Interviewer: The target is a STAS/SEC14 domain-containing protein from Cytophagales, perhaps just one domain of it: MTHYPKECLKDVKVYFEIEAAADNDWITVHWQGFQKIERSKAGMLKELEVIKATGRTKVLNYNTAIKGPYPVGIDKWIAEEWLPKAASLGLKHAATIVSSNIFASLSAEQTEMAFDGGITYKNFEDEGAAIRWLSSV
The starting binder is a nanobody of 114 residues: QVQLQESGGGLVQAGGSLRLSCAASGSVSGIQVGGWYRQAPGKQREFVAISYLFMTKYAGSVKGRFTISRDNAKNTVYLQMNSLEPEDTAVYYCNVVIDNKQYWGQGTQVTVSA

A model of the two together, with the target as the first chain:
């Protein structure tokens, strides 16, 4: 019923790609390259558009091609602006695939988090594990 | 090649504050993950705080007293430690991920006296 064709955001190179394919029930997102505050916000706002357009309640993020640091302040904007809006649109689960070294840094202390509005977020090193999790919820 | 320099430790009275810094130098594209661990004498190293994207997590024993932050322009991770207690006495180590590689600091001593 509700698919969304592949769409890319770019300035010089593609930094964000989004799709809601007909063969699954989540939104797939690929983040690439250096993520400046404006790029990160633009991609996440596009996620809200696609959530609204499709009514899908699940997101699968691929972060393995991100370079450099995340922008200072994006975490506050996500918590205060993006997450409440995503929850109001019906988002329930988000899985993120990260590089092995990022996952190793996180896995000792956190693999799953719950946020206000009922969104559950989970980091994965393994694509298969992420897909199994999203399929089970 | 990346090198980490930790600073800001020392002796402080209970109830006091310290700010630890972990500065990355060399071929640094930017810190992807910033974290702090500590090891008290005779104990295993334990998690203190970590920051990745929008996820910030603290050990239960320090939540509300410690704050992790970073300055991307300086490639530096900070740990603000308030309301320090004698049980916070430990060697504190920063752990960062830069260019998808992990790096550990050499440690800085924090001693909290009664």
């Amino acid at each position: 019923m509700t698919h969304y064709p592949k769409e890319c955001l770019k300035d010089v190179k593609v930094y964000f790609e989004i799709e809601a394919a007909a063969d699954n029930d989540w939104i797939t997102v690929h983040w690439q390259g250096f993520q400046k505050i404006e790029r990160s916000k633009a991609g996440m706002l596009k996620e809200l558009e696609v959530i609204k357009a499709t009514g899908r309640t699940k997101v699968l993020n691929y972060n393995t091609a991100i370079k450099g640091p995340y922008p200072v302040g994006i975490d506050k904007w996500i918590a205060e602006e993006w997450l409440p809006k995503a929850a109001s649109l019906g988002l329930k689960h988000a899985a993120t695939i990260v590089s092995s070294n990022i996952f190793a840094s996180l896995s000792a202390e956190q693999t799953e988090m719950a946020f206000d509005g009922g969104i559950t977020y989970k980091n994965f090193e393994d694509e298969g594990a992420a897909i199994r999790w999203l399929s089970s919820v | 090649q990346v090198q980490l320099q930790e600073s800001g430790g020392g002796l402080v009275q209970a109830g006091g504050s310290l700010r630890l810094s972990c500065a990355a130098s060399g071929s640094v594209s930017g810190i992807q993950v910033g974290g702090w661990y500590r090891q008290a004498p005779g104990k295993q190293r334990e998690f203190v705080a970590i920051s990745y994207l929008f996820m910030t997590k603290y050990a239960g024993s320090v939540k509300g007293r410690f704050t992790i932050s970073r300055d991307n322009a300086k490639n530096t991770v900070y740990l603000q430690m308030n309301s320090l207690e004698p049980e916070d006495t430990a060697v504190y180590y920063c752990n960062v991920v830069i260019d998808n590689k992990q790096y550990w600091g050499q440690g800085t001593q924090v001693t909290v006296s009664a």
Where does it sit on the target?

Designer: In the starting model, it covers a patch built from helices, strands and loops. CDR1 residues Q32 and V33 rest against the target's I102. In CDR2, Y52 hydrogen-bonds to Y70, while F54 fills a pocket lined by D75, I78, F115 and Y121. In CDR3, N100 hydrogen-bonds to S99. Numbers simply count along each chain. Everything here is computed, not measured: the structures are predicted, and each design is judged from its predicted complex.

Interviewer: Would S to V at position 29, S to Y at 51, L to F at 53 and Q to R at 102, made together, strengthen how the binder grips the target?

Designer: Yes, the candidate is predicted to bind better and becomes the incumbent. In CDR1, S29 only grazes the target, whereas V29 lies against F34. In CDR2, L53 touches Y70, and F53 keeps that contact while adding I74 and I78. Y51 comes lightly within reach of Q110, where S51 has no steady contact. In CDR3, position 102 still has only light contacts. The extra greasy and aromatic surface probably helps, but the four substitutions can't be credited separately.

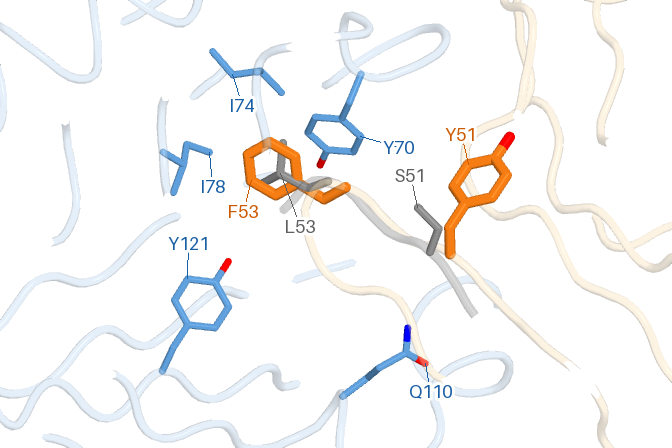
L to F at position 53 and S to Y at position 51, with the old side chains in gray, the new ones in orange, and target residues Y70, I74, I78, Q110 and Y121 in blue. Only one of the repeated predictions is pictured each time, with dashes for its possible hydrogen bonds; the text follows the consensus of the predictions, so the two can differ.

Interviewer: Next come V to L at position 29, G to S at 30, I to V at 31 and K to R at 57. Is this set harmful or helpful to the complex with the target?

Designer: Harmful, by prediction, so the incumbent stays. L29 leaves the target's F34 for K67, swapping an aromatic neighbor for a charged one. S30 gains contact with P69, and V31 changes little. In CDR2, R57 keeps K57's salt bridge with E109. Elsewhere, M55 loses its backbone hydrogen bond to Q110, and N72 loses its bond to the backbone of Y70. Those losses may explain the drop, though no single substitution can be blamed.

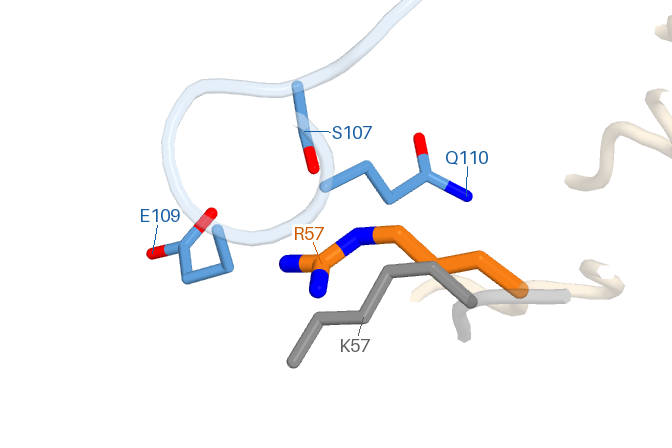
K to R at position 57, shown with target residues S107, E109 and Q110.

Interviewer: Does the candidate with M to T at position 55 bind the target more tightly or more loosely than the incumbent?

Designer: More tightly, according to the prediction, and it takes over as the incumbent. This CDR2 residue faces Q110, M113 and Y121. M55 bonds to Q110 only through its backbone, while T55 brings a side-chain hydroxyl that hydrogen-bonds to Q110. It keeps contact with M113 but gives up Y121. A polar partner for a polar glutamine plausibly outweighs the lost greasy contact.

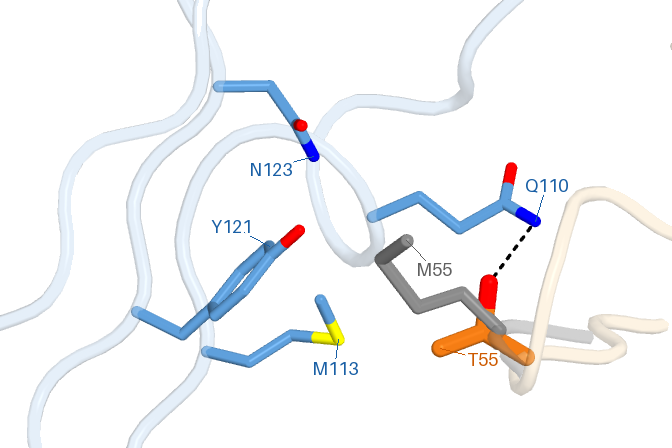
M to T at position 55, shown with target residues Q110, M113, Y121 and N123.

Interviewer: Would G to S at position 30, on its own, strengthen the grip?

Designer: No, the predicted grip is far weaker, and the incumbent stands. G30 sits in CDR1, lightly touching the target's G68 and P69. With S30, the model no longer places this residue reliably, so there are no new contacts to interpret. The size of the loss is clear, but its cause isn't.

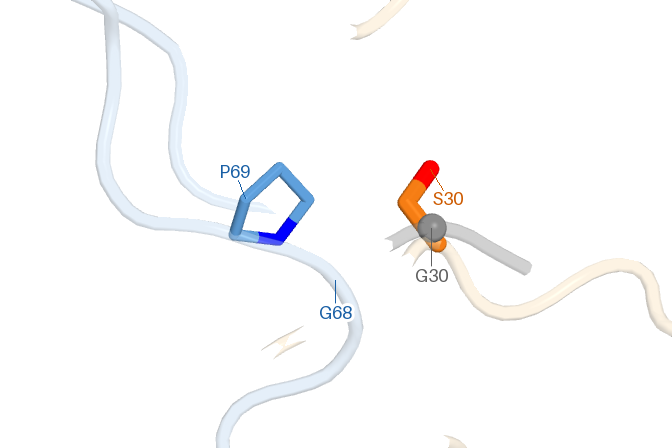
G to S at position 30, shown with target residues G68 and P69.

Interviewer: Is I to V at position 50 harmful or helpful?

Designer: Helpful, the prediction says, and V50 enters the incumbent. I50, in CDR2, presses on the target's S105, and the shorter V50 makes only light contact with S105 and Q110. Its neighbors gain, though: V33 reaches S105, F47 reaches S107 and Y52 reaches V98, while R70 loses V72. The likely reason is size, with a smaller side chain letting the residues around it settle closer.

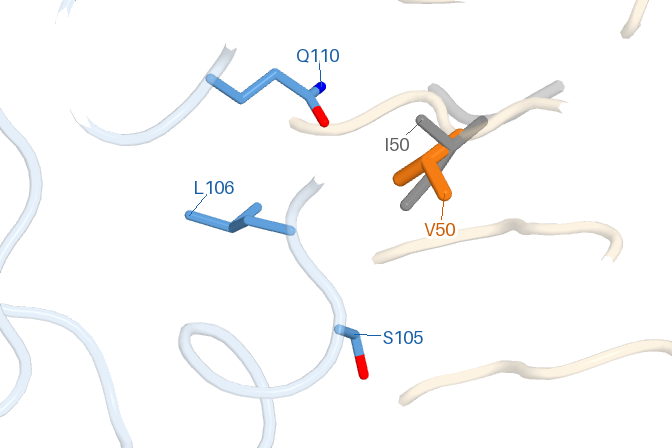
I to V at position 50, shown with target residues S105, L106 and Q110.

Interviewer: And D to A at position 99: tighter or looser than the incumbent?

Designer: Much looser, as modelled, so D99 stays. This CDR3 residue forms a salt bridge with the target's K67. A99 has no charge and keeps only a faint contact there. R102 also loses its packing against S105. Losing the charge pair is the probable cause.

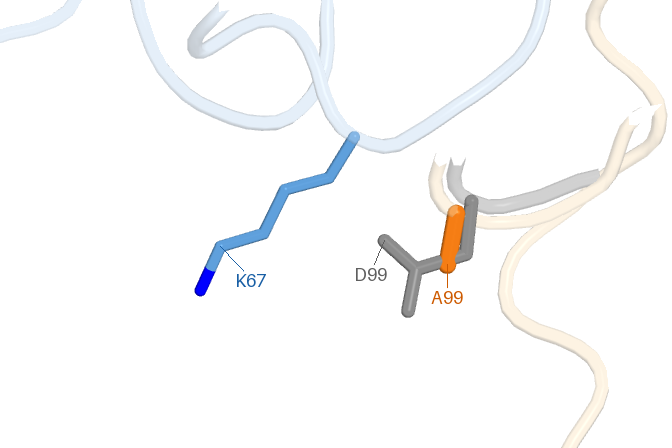
D to A at position 99, shown with target residue K67.

Interviewer: Now V to T at position 50, F to G at 54, N to Q at 95 and N to T at 100, together. Would they strengthen the grip?

Designer: No, they are predicted to weaken it severely, and the incumbent is unchanged. In the incumbent, F54 fills the pocket of D75, I78, F115 and Y121, and N100 bonds to S99 and N101. V50 and N95 have only light contacts. None of the four new residues is placed reliably in the model. Removing the aromatic ring at 54 could well be costly, but the set can't be untangled.

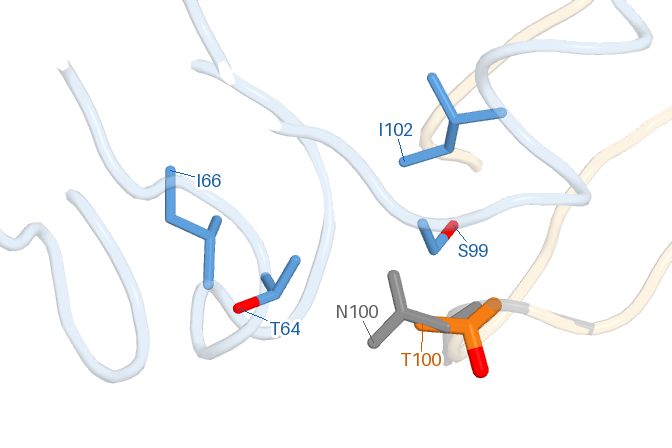
N to T at position 100, shown with target residues T64, I66, S99 and I102.

Interviewer: Is Y to S at position 51 harmful or helpful?

Designer: Harmful, and by a wide margin in the prediction; Y51 remains. It only brushes Q110, and S51 has no steady contact at all. Around it, F47 loses S107, Y52 loses V98 and F54 loses I78, though Q32, T55 and K57 each pick up a contact. Perhaps the bulky aromatic side chain helps hold its neighbors in place, since its own contact looks too slight to explain so large a drop.

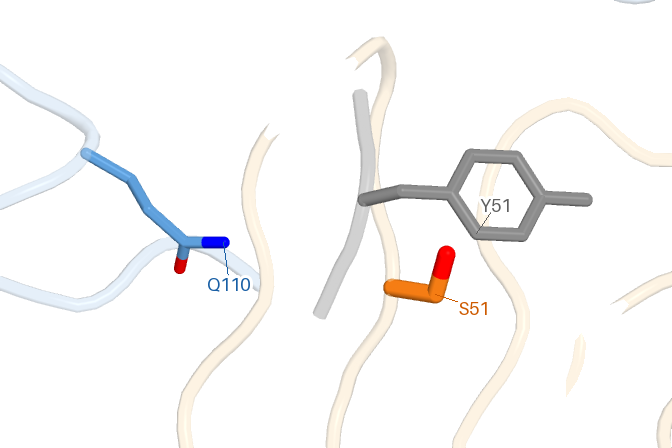
Y to S at position 51, shown with target residue Q110.

Interviewer: Back in CDR1, does G to R at position 30 make the binder hold more tightly or more loosely?

Designer: Neither; predicted binding is about the same, so G30 is retained. R30 gains plenty of surface, lying against F34, K67, G68 and P69. But it also sets a positive charge close to K67, itself positive, and F53 loses I74. The repulsion may cancel what the added contact brings.

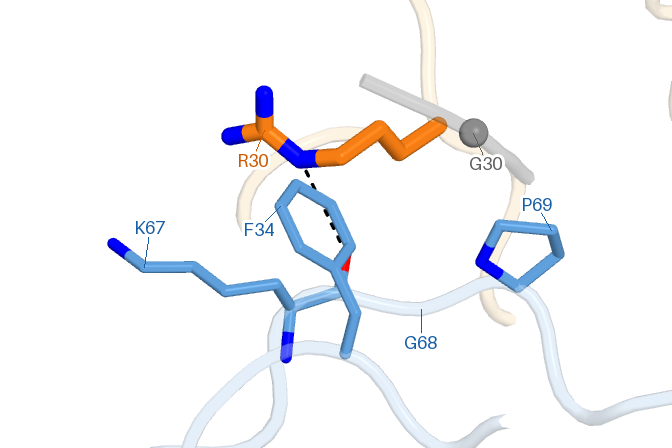
G to R at position 30, shown with target residues F34, K67, G68 and P69.

Interviewer: Would D to K at position 99 strengthen the grip?

Designer: No, it is expected to be far weaker, and the incumbent keeps D99. The salt bridge with the target's K67 disappears, and K99 finds no steady contact. R70 gains V72, which evidently doesn't compensate. A positive side chain is simply a poor match for a lysine, which fits the loss seen with A99.

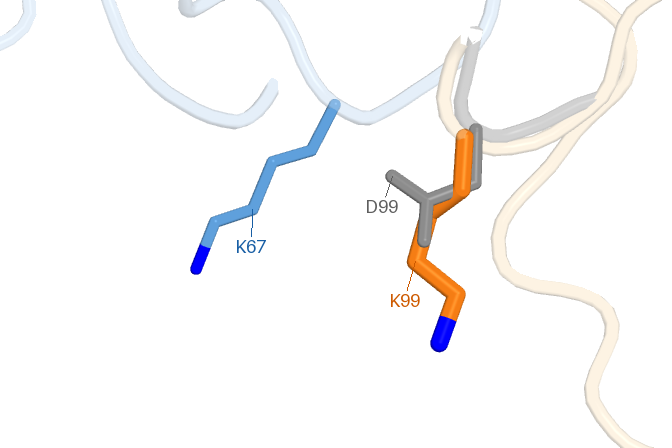
D to K at position 99, shown with target residue K67.

Interviewer: Is K to R at position 101 harmful or helpful?

Designer: Neither; the prediction is roughly neutral, and K101 stays. Both side chains only skim N101 of the target from CDR3. The positive charge is kept and the contact hardly changes, so a flat result makes sense.

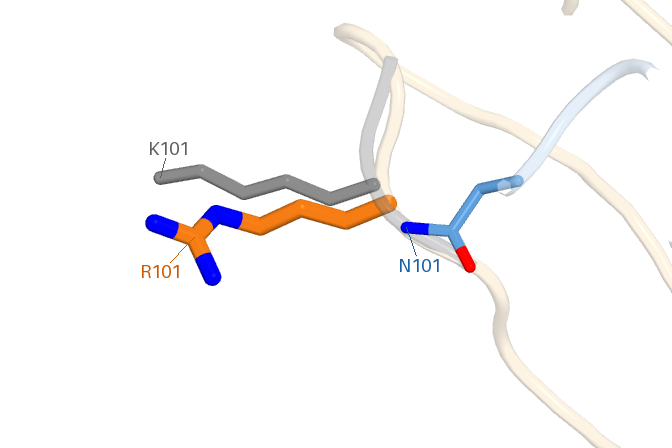
K to R at position 101, shown with target residue N101.

Interviewer: With G to I at position 30, is binding tighter or looser?

Designer: Far looser, by prediction, so glycine stays again. I30 does rest against F34 and G68, and Q32, F54 and V97 each gain a contact. Against that, N72 loses its hydrogen bond to the backbone of Y70. That may contribute, but the contacts as a whole don't account for such a large loss.

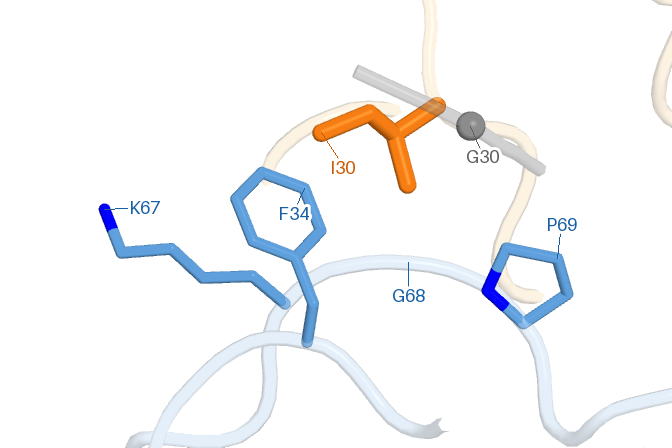
G to I at position 30, shown with target residues F34, K67, G68 and P69.

Interviewer: Would V to A at position 50, Y to F at 51, N to Y at 100 and R to K at 102 together strengthen the grip?

Designer: No, the modelled grip is much weaker, and the incumbent holds. Y100 gains contacts with N101 and I102 and a bond to the backbone of I66, but loses N100's side-chain bond to S99. K102 gives up R102's hydrogen bond to S105 and its contact with N101. A50 loses touch with S105, while F51 still just grazes Q110. T55's backbone bond to Q110 goes too. Lost polar contacts are a plausible cause, with no way to divide the blame.

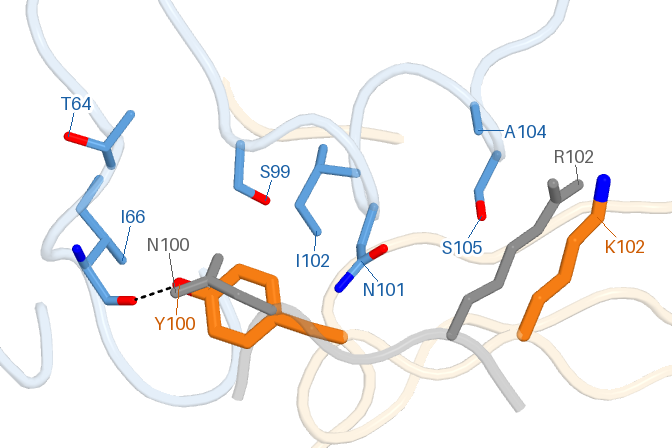
N to Y at position 100 and R to K at position 102, shown with target residues T64, I66, S99, N101, I102, A104 and S105.

Interviewer: Is N to D at position 95 harmful or helpful?

Designer: Helpful, as predicted, and D95 joins the incumbent. The contacts don't really explain why. Both N95 and D95 touch S105 only lightly from CDR3. V50 gains S107, but F53 loses I74 and R102 loses its hydrogen bond to S105.

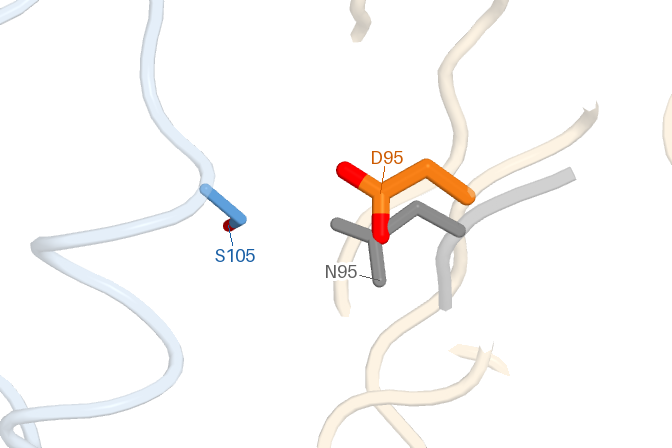
N to D at position 95, shown with target residue S105.

Interviewer: Take V to N at position 29, Y to T at 51, Y to F at 52 and T to L at 56. Does this candidate bind more tightly or more loosely?

Designer: Much more loosely, the prediction says, so the incumbent survives. N29 still reaches F34, but T51 has no steady contact. F52 stays against Y70, I102 and L106 while losing V98. L56 swaps a light touch on Q110 for one on D75, a poor partner for a greasy side chain. T55's backbone bond to Q110 is lost as well. Losing the aromatic at 51 may matter here, as it seems to with S51, but the set doesn't isolate it.

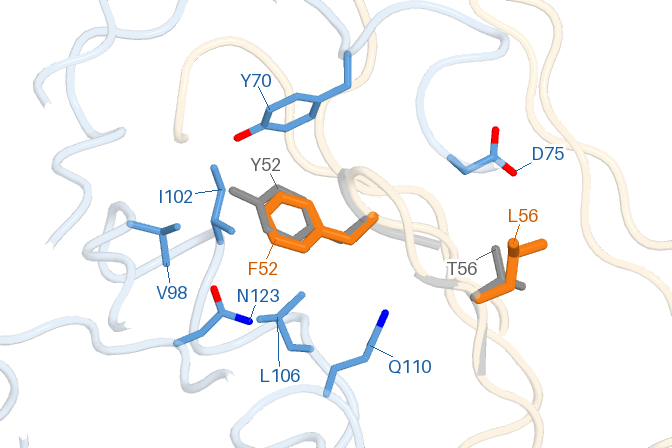
Y to F at position 52 and T to L at position 56, shown with target residues Y70, D75, V98, I102, L106, Q110 and N123.

Interviewer: Would V to W at position 97 strengthen the grip?

Designer: No, it is predicted to weaken it greatly, and V97 stays. V97 sits in CDR3 against the target's I102. W97 lands on P69 instead, and the whole pose shifts: Q32 and V33 also trade I102 for P69. The large ring system is probably too big for the space that valine fills.

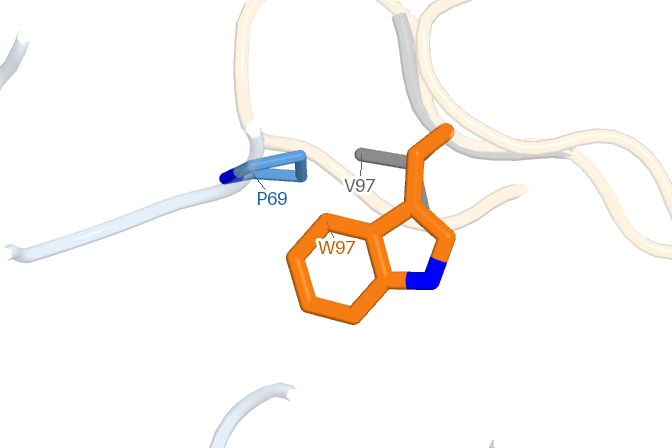
V to W at position 97, with the old binder laid over the new pose and target residue P69 shown.

Interviewer: So which design finishes as the overall best?

Designer: The incumbent with D95, which is predicted to bind far better than the starting binder. It carries V29, V50, Y51, F53, T55, D95 and R102: QVQLQESGGGLVQAGGSLRLSCAASGSVVGIQVGGWYRQAPGKQREFVAVYYFFTTKYAGSVKGRFTISRDNAKNTVYLQMNSLEPEDTAVYYCDVVIDNKRYWGQGTQVTVSA

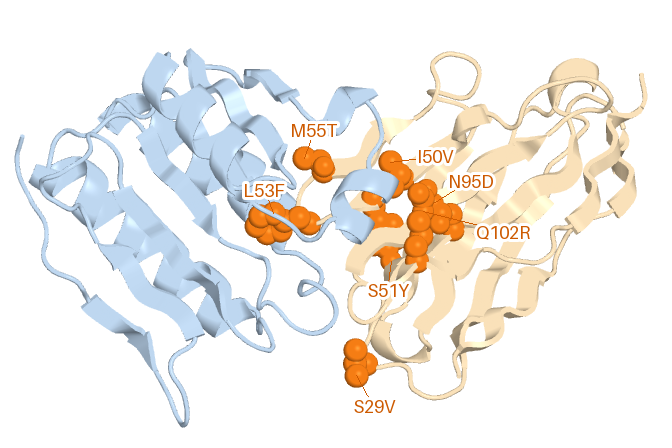
The whole final complex, with the target in pale blue, the binder in pale orange, and side chains that differ from the start as orange spheres.

Interviewer: What does this target want from a binder?

Designer: The predictions favor aromatic side chains in CDR2. F54 fills the pocket of D75, I78, F115 and Y121, F53 covers Y70 and I78, and Y52 spans Y70, V98, I102 and L106. Y51 is worth keeping despite its faint contact, since serine alone costs a great deal. Position 50 favors a compact valine over isoleucine; alanine and threonine appear only in losing sets, so their own effects are unknown. Position 55 wants a small hydroxyl side chain for Q110, and K57 offers a positive charge to E109.

In CDR3, position 99 needs a negative charge facing K67; neutral and positive replacements both lose badly. V97 should stay small against I102. N100 bonds well to S99, though its replacements were tested only in company. Position 95 favors aspartate over asparagine for reasons the contacts leave open, and position 101 accepts either lysine or arginine.

In CDR1, glycine is the safe choice at 30. Serine and isoleucine are predicted to be very costly there, while arginine is merely neutral. More contact, then, doesn't guarantee a better binder. The predictions favor matching charge, size and polarity to each neighbor, and whether any of these designs truly binds remains untested.